Interviewer: The target is a COX assembly mitochondrial protein from flowering plants (Mesangiospermae), with this sequence: MCAEIIEEFQKCHLDHPIAKFFGECTELKIKLDRCFRQEKAVKRKANFEQSKKLKERLLAMRKETAETES

The starting binder is an antibody Fv: VH: QVQLQESGPGLVKPSETLSVTCTVSGGSDDFWSQYYGWIRQPPGKGLEWIGSIYFAVLIDYNPSLKSRVTISVDTSKNQFSLKLSSVTAADTAVYYCARLTVKYDPDNPKDVAPGFAHWGQGTLVTVSS VL: DIQMTQSPSTLSASVGDSVTITCRASQSVDNALAWYQQKPGKAPKLLIYKASILHSGVPSRFSGSGSGTEFTLTISSLQPDDFATYYCQQLYDLPLTFGQGTKLEIK

This is the structural model for those sequences.
């Protein structure tokens, strides 16, 4: 969950003019980047598991249909 | 090589909402880590910064438009969008999306005053009178 | 808001000339200034950032100088391709603001 890091980053932005901001808040940028990468990895794993379950269900339905028609 | 492309309806009626989407493709960095802006240009006139989004979570608006403008992001599609409500003929313009180049100066590697190095080709949105 | 004022509004010159365009800020922007070139029907093209640093791929006949409130873009030995409109932009503080533009025309 990245909500706390996002809030800290937003507060840091308010404390610095735009020209200086890009060189400030570096540790928070690193934390945000890591957090977003973790969220992406979690979503990718969930999508893979859901796709795997769907494939297994489709194969089971195919086998059931073939056995009924034979 | 990063590419930006604007899309959306080219004609909007007065008092309605103008909507433009920027799709970002290419490049080696993740979409969320970049600074993106919306800039518009009325025909024959100068450039006006509308707002920006940074790290997918920092949104800033031009105060002159803040009551009417919304910028949103869809990181799953590498897209960010502009909505401008209650439009008038004064909102007729070419709308550009652009990305800042983040580049460290060897003499001053944390200097963060870059420029907008990557632009979409722009999309004209006309508010019919 | 930081206002950016360019001069001149229009500049006529010949191929081979050297020209200077000035940009003034209503308050200090340190070196957070960019210059852009724009041709009709095209998006702006970044020339200079941080007041004096040449963007990749931009010919060395373009140079920028200044800090604080006064900035110049100099184009030496003008080429046919350089006839365009030029904008400065400050990136020091929000709202980000552009100069009104300088149209460089062929004499």
């Amino acid at each position: 969950m990245c909500a706390e890091i996002i809030e800290e980053f937003q507060k840091c932005h308010l404390d610095h003019p735009i020209a200086k901001f890009f060189g400030e808040c570096t540790e928070l940028k690193i934390k945000l980047d890591r957090c977003f990468r973790q969220e992406k990895a979690v979503k990718r794993k969930a999508n893979f598991e859901q796709s795997k379950k769907l494939k297994e269900r489709l194969l089971a339905m195919r086998k059931e249909t073939a056995e009924t028609e034979s | 090589q990063v590419q930006l492309q604007e899309s959306g309806p080219g004609l909007v009626k007065p008092s309605e909402t103008l909507s433009v989407t920027c799709t970002v493709s290419g490049g080696s960095d993740d979409f969320w880590s970049q600074y993106y802006g919306w800039i518009r240009q009325p025909p024959g006139k100068g450039l006006e910064w509308i707002g920006s989004i940074y790290f997918a979570v920092l949104i800033d608006y031009n105060p002159s438009l803040k009551s009417r403008v919304t910028i949103s992001v869809d990181t799953s599609k590498n897209q960010f969008s502009l909505k401008l409500s209650s439009v008038t003929a004064a909102d007729t313009a070419v709308y550009y999306c652009a990305r800042l180049t983040v580049k460290y100066d060897p003499d001053n590697p944390k200097d963060v005053a870059p420029g907008f190095a990557h632009w979409g080709q722009g999309t004209l949105v006309t508010v019919s009178s | 808001d930081i206002q950016m004022t360019q001069s001149p509004s229009t500049l006529s010159a010949s191929v081979g000339d050297s020209v200077t365009i000035t940009c003034r800020a209503s308050q200090s922007v340190d070196n957070a200034l960019a210059w852009y070139q724009q041709k009709p029907g095209k998006a702006p093209k970044l020339l200079i950032y941080k007041a004096s640093i040449l963007h990749s791929g931009v010919p060395s006949r373009f140079s920028g100088s200044g800090s604080g409130t006064e900035f110049t873009l100099t184009i030496s030995s003008l080429q046919p391709d350089d006839f365009a409109t030029y904008y400065c932009q400050q990136l020091y503080d929000l709202p980000l603001t552009f100069g009104q533009g300088t149209k460089l025309e062929i004499k």

Where does it sit on the target?

Designer: On a helical surface where the hydrophobic Phe9, Ile18, Phe21, Phe22, Leu32 and Phe36 mix with the polar His13, Lys29, Asp33, Arg37 and Lys40. All structures and outcomes here are computed, so experiments might show something different. Antibody residues are marked heavy-chain or light-chain and numbered sequentially along each chain. Each mutant is made from the template, the best design so far.

Interviewer: Does heavy-chain Val112Ala leave binding unchanged?

Designer: Yes, predicted binding is about the same, so the template stays. In CDR-H3, valine has no steady contact, while alanine rests against target Phe22 without evident benefit.

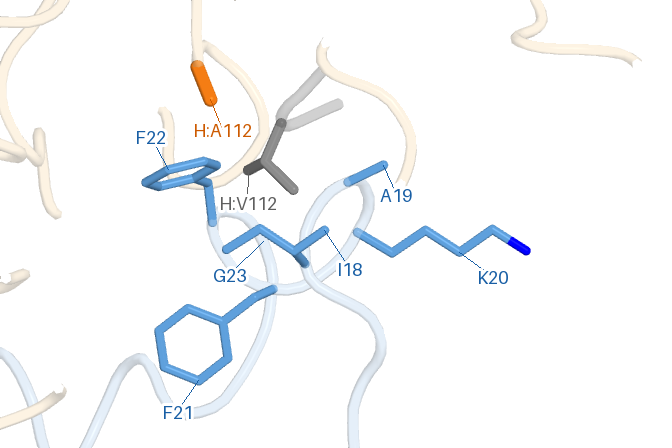
Heavy-chain Val112Ala near target Phe21 and Phe22, with the old side chain gray, the new one orange and target residues blue. The close-ups each come from a single predicted structure, whose polar contacts are dashed; a bond that most other predictions lack is treated as absent in the text.

Interviewer: Explain what heavy-chain Tyr54Arg/Val112Leu with light-chain Tyr92Gly/Leu94Ile does to binding.

Designer: It impairs predicted binding and is dropped. In the template, heavy-chain Tyr54 of CDR-H2 lies against target Phe9, Phe21 and Phe22 and hydrogen-bonds to Lys29, while the two light-chain residues, in CDR-L3, hold target Ile18 and Ala19. The mutant cannot be placed reliably. Arginine plausibly suits that aromatic patch poorly, but any of the mutations could contribute.

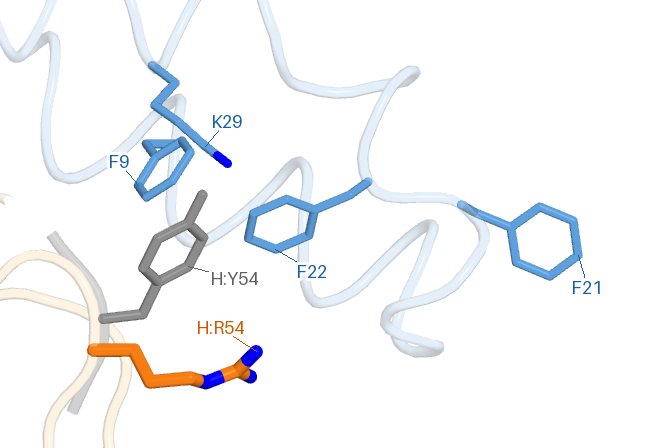
Heavy-chain Tyr54Arg with target Phe9, Phe21, Phe22 and Lys29.

Interviewer: Does heavy-chain Asp30Thr compromise binding relative to the template?

Designer: No, it is predicted to match the template, which stays. This CDR-H1 aspartate forms salt bridges with target Arg37 and Lys40 but sits near the like-charged Asp33. Threonine only grazes the area, so lost attraction and relieved repulsion may cancel.

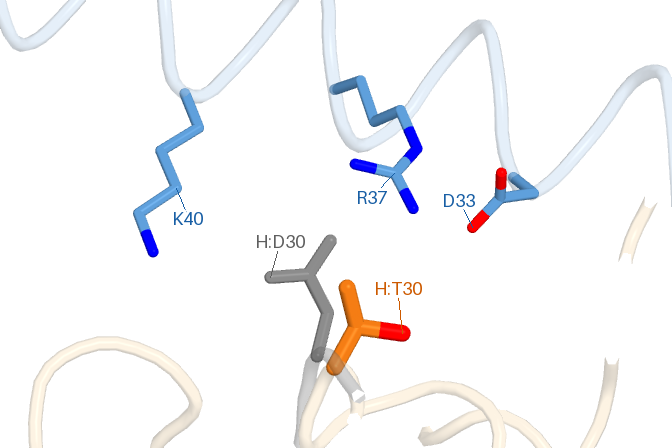
Heavy-chain Asp30Thr with target Asp33, Arg37 and Lys40.

Interviewer: Does heavy-chain Leu58Ala undermine what the template already does well?

Designer: No, it keeps pace in the predictions, though it isn't adopted. This CDR-H2 leucine touches target Phe9, Gln10, His13 and Phe21. Alanine retains Phe9 and His13, which appears to be enough.

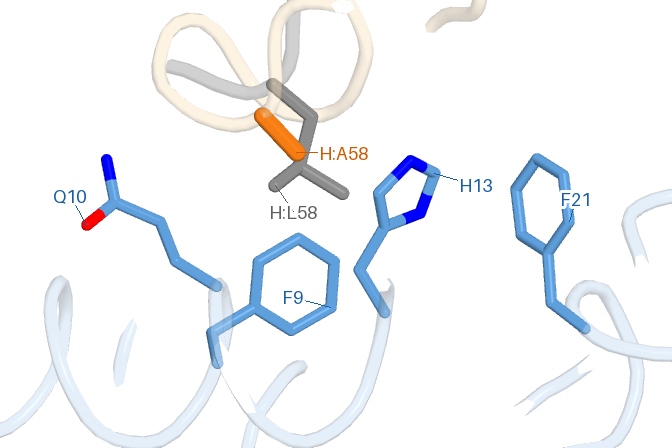
Heavy-chain Leu58Ala with target Phe9, Gln10, His13 and Phe21.

Interviewer: Determine whether binding rises after heavy-chain Trp32Arg/Tyr35Asn/Val57His with light-chain Leu96His.

Designer: No, predicted binding falls, and the template stays. Beforehand, heavy-chain Trp32 covers target Phe36, Arg37 and Lys40, heavy-chain Tyr35 meets target Ile18 and Phe22, and heavy-chain Val57 meets target Ile6 and Phe9. Light-chain Leu96 brushes target Ile18. No dependable pose emerges, perhaps because so much hydrophobic surface turns polar.

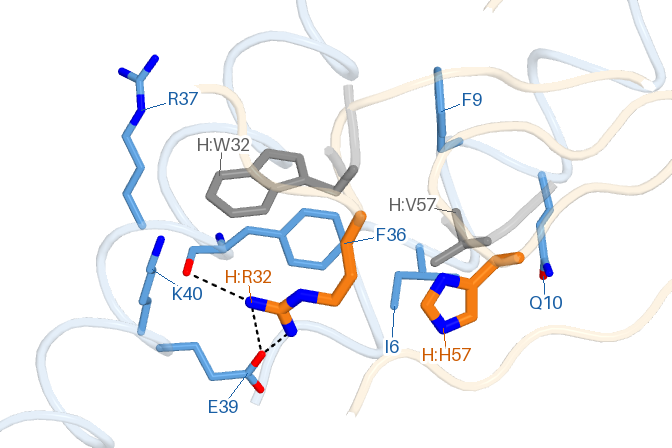
Heavy-chain Trp32Arg/Val57His with target Ile6, Phe9, Phe36, Arg37 and Lys40.

Interviewer: Does heavy-chain Leu58Arg leave binding unchanged?

Designer: No, predicted binding goes down, so leucine stays. The mutant's placement is uncertain. Since alanine is tolerated, the likely trouble is a long, charged side chain beside target Phe9 and Phe21, more than the loss of leucine's contacts.

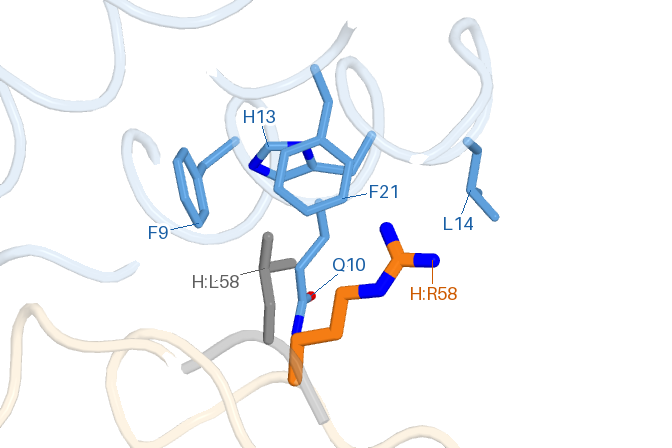
Heavy-chain Leu58Arg with target Phe9, Gln10, His13 and Phe21.

Interviewer: Explain what heavy-chain Tyr54Arg/Leu100Val does to binding.

Designer: It severely impairs predicted binding and is discarded. Both original residues contact target Phe22, the leucine from CDR-H3, and the mutant has no trustworthy pose. Suspicion again falls on arginine among aromatic rings, although that mutation never appears alone.

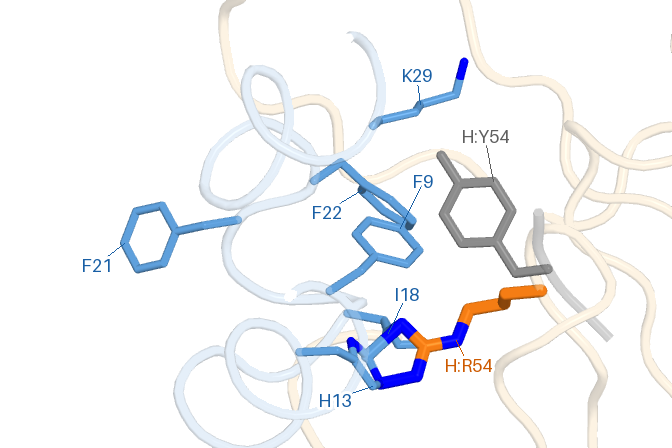
Heavy-chain Tyr54Arg with target Phe9, His13, Ile18, Phe21, Phe22 and Lys29.

Interviewer: Does heavy-chain Phe55Leu with light-chain Leu91Phe compromise binding?

Designer: No, it's a predicted improvement and becomes the template. In CDR-H2, heavy-chain Phe55 spans target Phe9, Lys29, Leu32, Asp33 and Phe36, and leucine keeps only Phe9 and Lys29. Light-chain Phe91 gains a backbone-to-backbone hydrogen bond with target Ala19, which leucine hardly reached. Nearby, target Asp33 loses its unfavorable closeness to heavy-chain Asp30 and trades a hydrogen bond with heavy-chain Trp32 for packing. Neither mutation can take the credit alone.

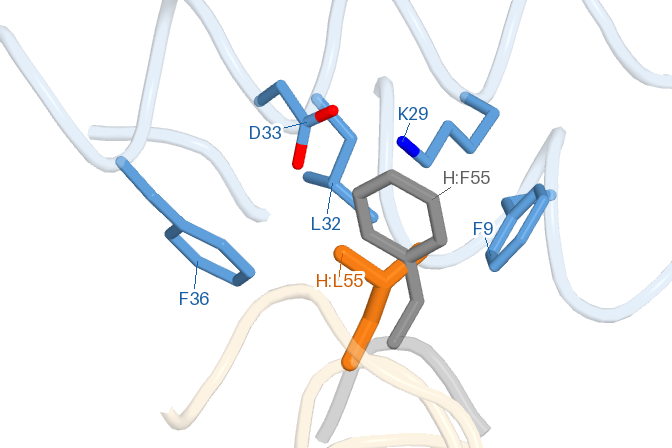
Heavy-chain Phe55Leu with target Phe9, Lys29, Leu32, Asp33 and Phe36.

Interviewer: Does heavy-chain Tyr35Trp/Tyr54Trp/Asp60Leu/Val112Thr undermine what this template does well?

Designer: Yes, it undermines predicted binding and is set aside. The pose shifts, and heavy-chain Trp54 merely skims target Phe9, where tyrosine sat against Phe9, Phe21, Phe22 and Lys29. Heavy-chain Leu60 touches target His13 but loses aspartate's hydrogen bond. Heavy-chain Trp35 adds target Phe21, and heavy-chain Thr112 keeps the contact valine now has with target Phe22. The larger rings may not fit the original arrangement.

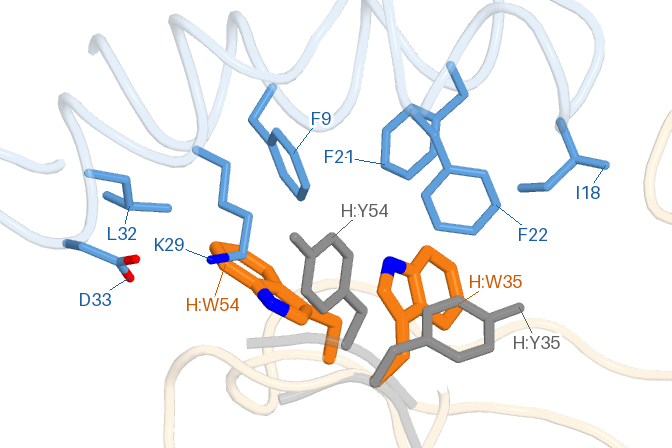
Heavy-chain Tyr35Trp/Tyr54Trp near target Phe9, Phe21 and Phe22, with the old binder laid onto the new pose.

Interviewer: Determine whether binding rises after heavy-chain Leu55Asn.

Designer: Yes, predicted binding rises, and this becomes the template. Asparagine keeps leucine's contacts with target Phe9 and Lys29, adds Leu32, and hydrogen-bonds to Lys29 and Asp33. Heavy-chain Ser33 also gains a backbone hydrogen bond to target Lys29. An amide both donates and accepts hydrogen bonds, which probably suits this charged pair better than a hydrocarbon does.

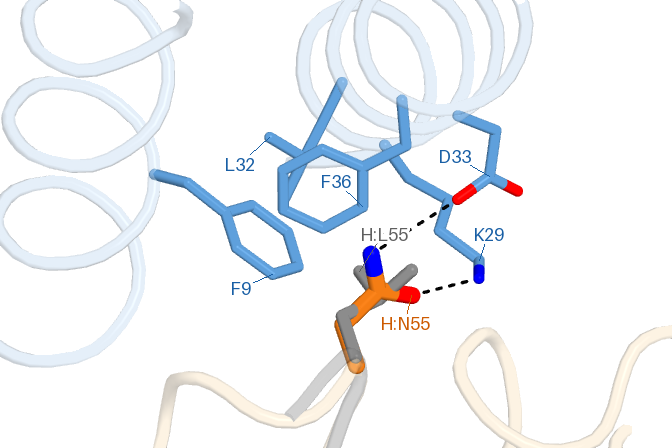
Heavy-chain Leu55Asn with target Phe9, Lys29, Leu32 and Asp33.

Interviewer: Does light-chain Asp93Ala leave binding unchanged?

Designer: Yes, it is essentially unchanged in the predictions, and the template stays. This CDR-L3 aspartate leans on target Pro17, whereas alanine just brushes Ile18, suggesting that the proline contact matters little.

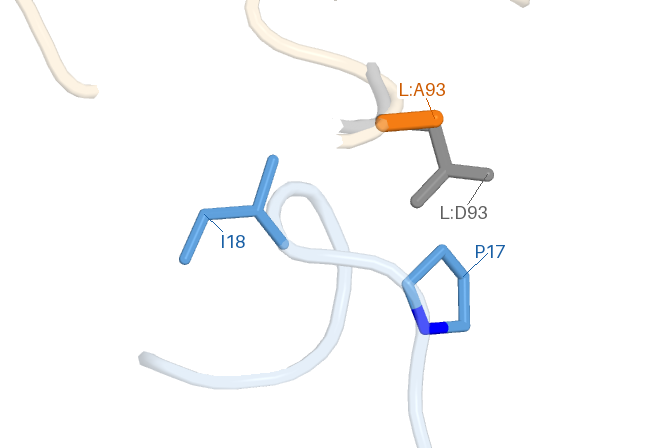
Light-chain Asp93Ala with target Pro17 and Ile18.

Interviewer: Explain what heavy-chain Trp32Phe/Val57Ile/Asp60Met with light-chain Tyr92Arg does to binding.

Designer: It greatly impairs predicted binding and is dropped. Heavy-chain Phe32 gives up tryptophan's packing along target Asp33, Phe36, Arg37 and Lys40, and heavy-chain Met60 loses the hydrogen bond to target His13. Light-chain Arg92 keeps a backbone bond to target Ile18 and reaches Pro17 but releases Ala19. Heavy-chain Ile57 adds target Leu32, apparently too little to compensate. The individual effects can't be separated.

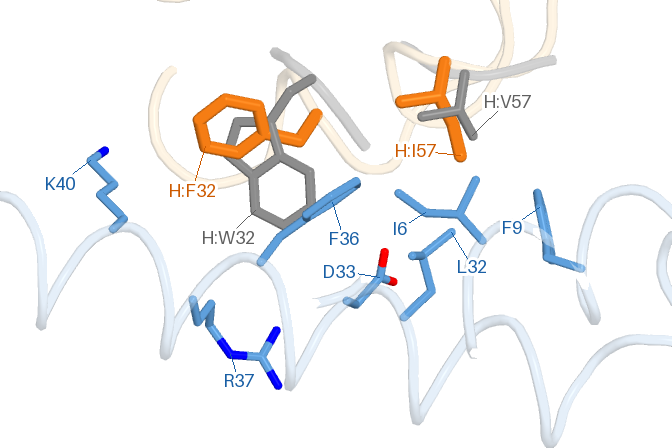
Heavy-chain Trp32Phe/Val57Ile with target Ile6, Leu32, Phe36 and Lys40.

Interviewer: Does heavy-chain Lys110Gly compromise binding relative to the template?

Designer: No, its computed binding matches the template's, and lysine stays. This CDR-H3 residue lies against target Gly23 and forms a salt bridge with Glu24, while glycine scarcely touches Gly23. The bridge may be worth little, as is common where water competes for the charges.

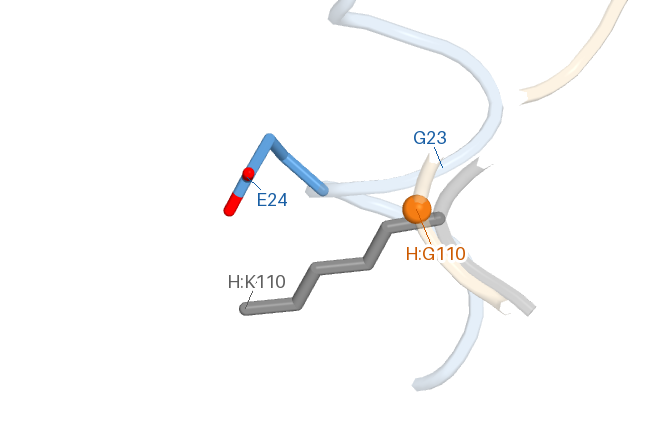
Heavy-chain Lys110Gly with target Gly23 and Glu24.

Interviewer: Does heavy-chain Asp60Asn with light-chain Leu96Phe undermine the template's strengths?

Designer: Yes, it undermines predicted binding badly and isn't kept. Asparagine still hydrogen-bonds to target His13, and phenylalanine turns a glancing touch on target Ile18 into packing. Light-chain Asp93 loses target Pro17, but that seemed dispensable. The contacts don't explain so large a drop, though the charge of heavy-chain Asp60 may matter.

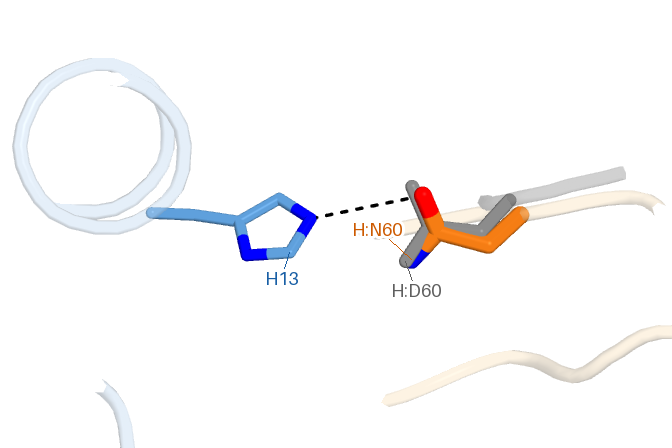
Heavy-chain Asp60Asn with target His13.

Interviewer: Determine whether binding rises after light-chain Leu96Trp.

Designer: Yes, it is predicted to rise, making this the template. Where leucine hardly reaches target Ile18 from CDR-L3, tryptophan settles against both Ile18 and Phe22. Its broad ring probably fills spare room beside that hydrophobic pair. Packing also rearranges, with heavy-chain Tyr35 and Val57 picking up target Lys29 and Phe9, respectively, as heavy-chain Tyr54 leaves both.

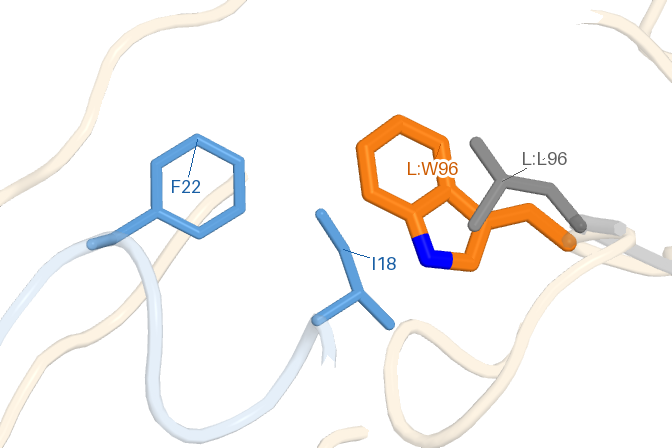
Light-chain Leu96Trp with target Ile18 and Phe22.

Interviewer: Does heavy-chain Trp32Phe/Leu58Ile/Pro106Asp with light-chain Tyr92Leu leave binding unchanged?

Designer: No, predicted binding goes up, and all four mutations carry forward. Heavy-chain Phe32 sits on target Leu32 and Phe36, a more hydrophobic footing than tryptophan had. Heavy-chain Ile58 keeps leucine's partners, heavy-chain position 106 in CDR-H3 has no steady contact either way, and light-chain Leu92 loosens the contact with target Ala19. Meanwhile heavy-chain Ser33 gains a hydrogen bond to target Asp33, and heavy-chain Tyr54 reaches target His13. No mutation is isolated, and heavy-chain Trp32Phe also appears in a much poorer mutant, so context may matter.

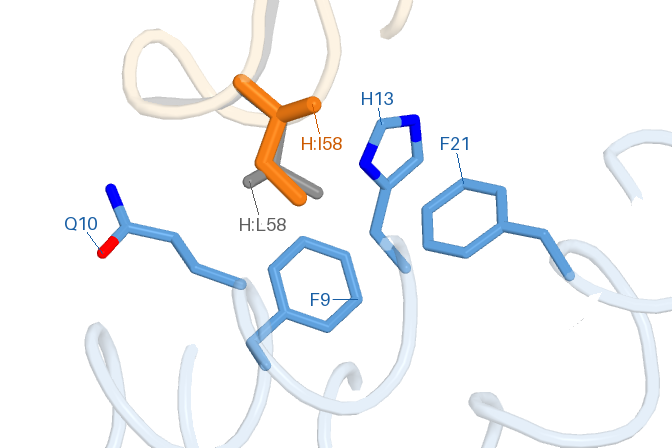
Heavy-chain Leu58Ile with target Phe9, Gln10, His13 and Phe21.

Interviewer: Which design is best overall?

Designer: That one, which is predicted to bind far better than the start, with a confidently modelled interface. It carries heavy-chain Trp32Phe/Phe55Asn/Leu58Ile/Pro106Asp and light-chain Leu91Phe/Tyr92Leu/Leu96Trp: VH: QVQLQESGPGLVKPSETLSVTCTVSGGSDDFFSQYYGWIRQPPGKGLEWIGSIYNAVIIDYNPSLKSRVTISVDTSKNQFSLKLSSVTAADTAVYYCARLTVKYDDDNPKDVAPGFAHWGQGTLVTVSS VL: DIQMTQSPSTLSASVGDSVTITCRASQSVDNALAWYQQKPGKAPKLLIYKASILHSGVPSRFSGSGSGTEFTLTISSLQPDDFATYYCQQFLDLPWTFGQGTKLEIK

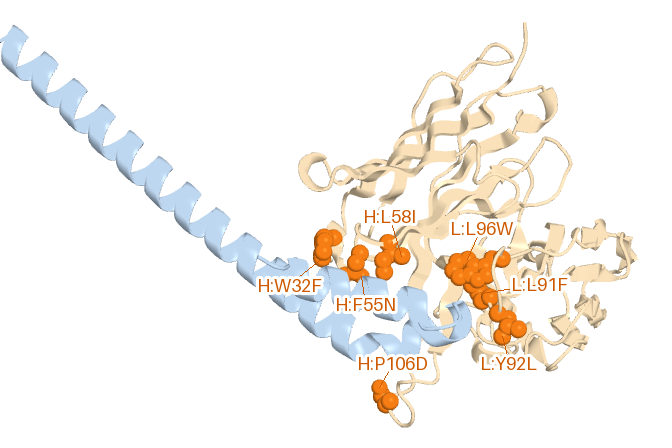
The final complex, with the target pale blue, the binder pale orange and side chains that differ from the start as orange spheres.

Interviewer: What does this target want from a binder?

Designer: The predictions favor aromatic cover over target Ile18, Phe21 and Phe22, supplied by heavy-chain Tyr35 and Tyr54 and light-chain Trp96. They also favor aliphatic heavy-chain residues 57 and 58 beside target Phe9, and a ring at heavy-chain 32 against target Phe36. Polar groups belong where they find partners: heavy-chain Asn55 and Ser33 at target Lys29 and Asp33, and heavy-chain Asp60 at target His13. Heavy-chain Asn55 and light-chain Trp96 have the clearest support, since each helps as a single mutation, while the salt bridges from heavy-chain Asp30 and Lys110 look optional.

The predictions argue against arginine at heavy-chain 58. They also discourage replacing heavy-chain Tyr54 or Asp60, or turning several hydrophobic contacts polar at once, though that evidence comes only from combined mutations.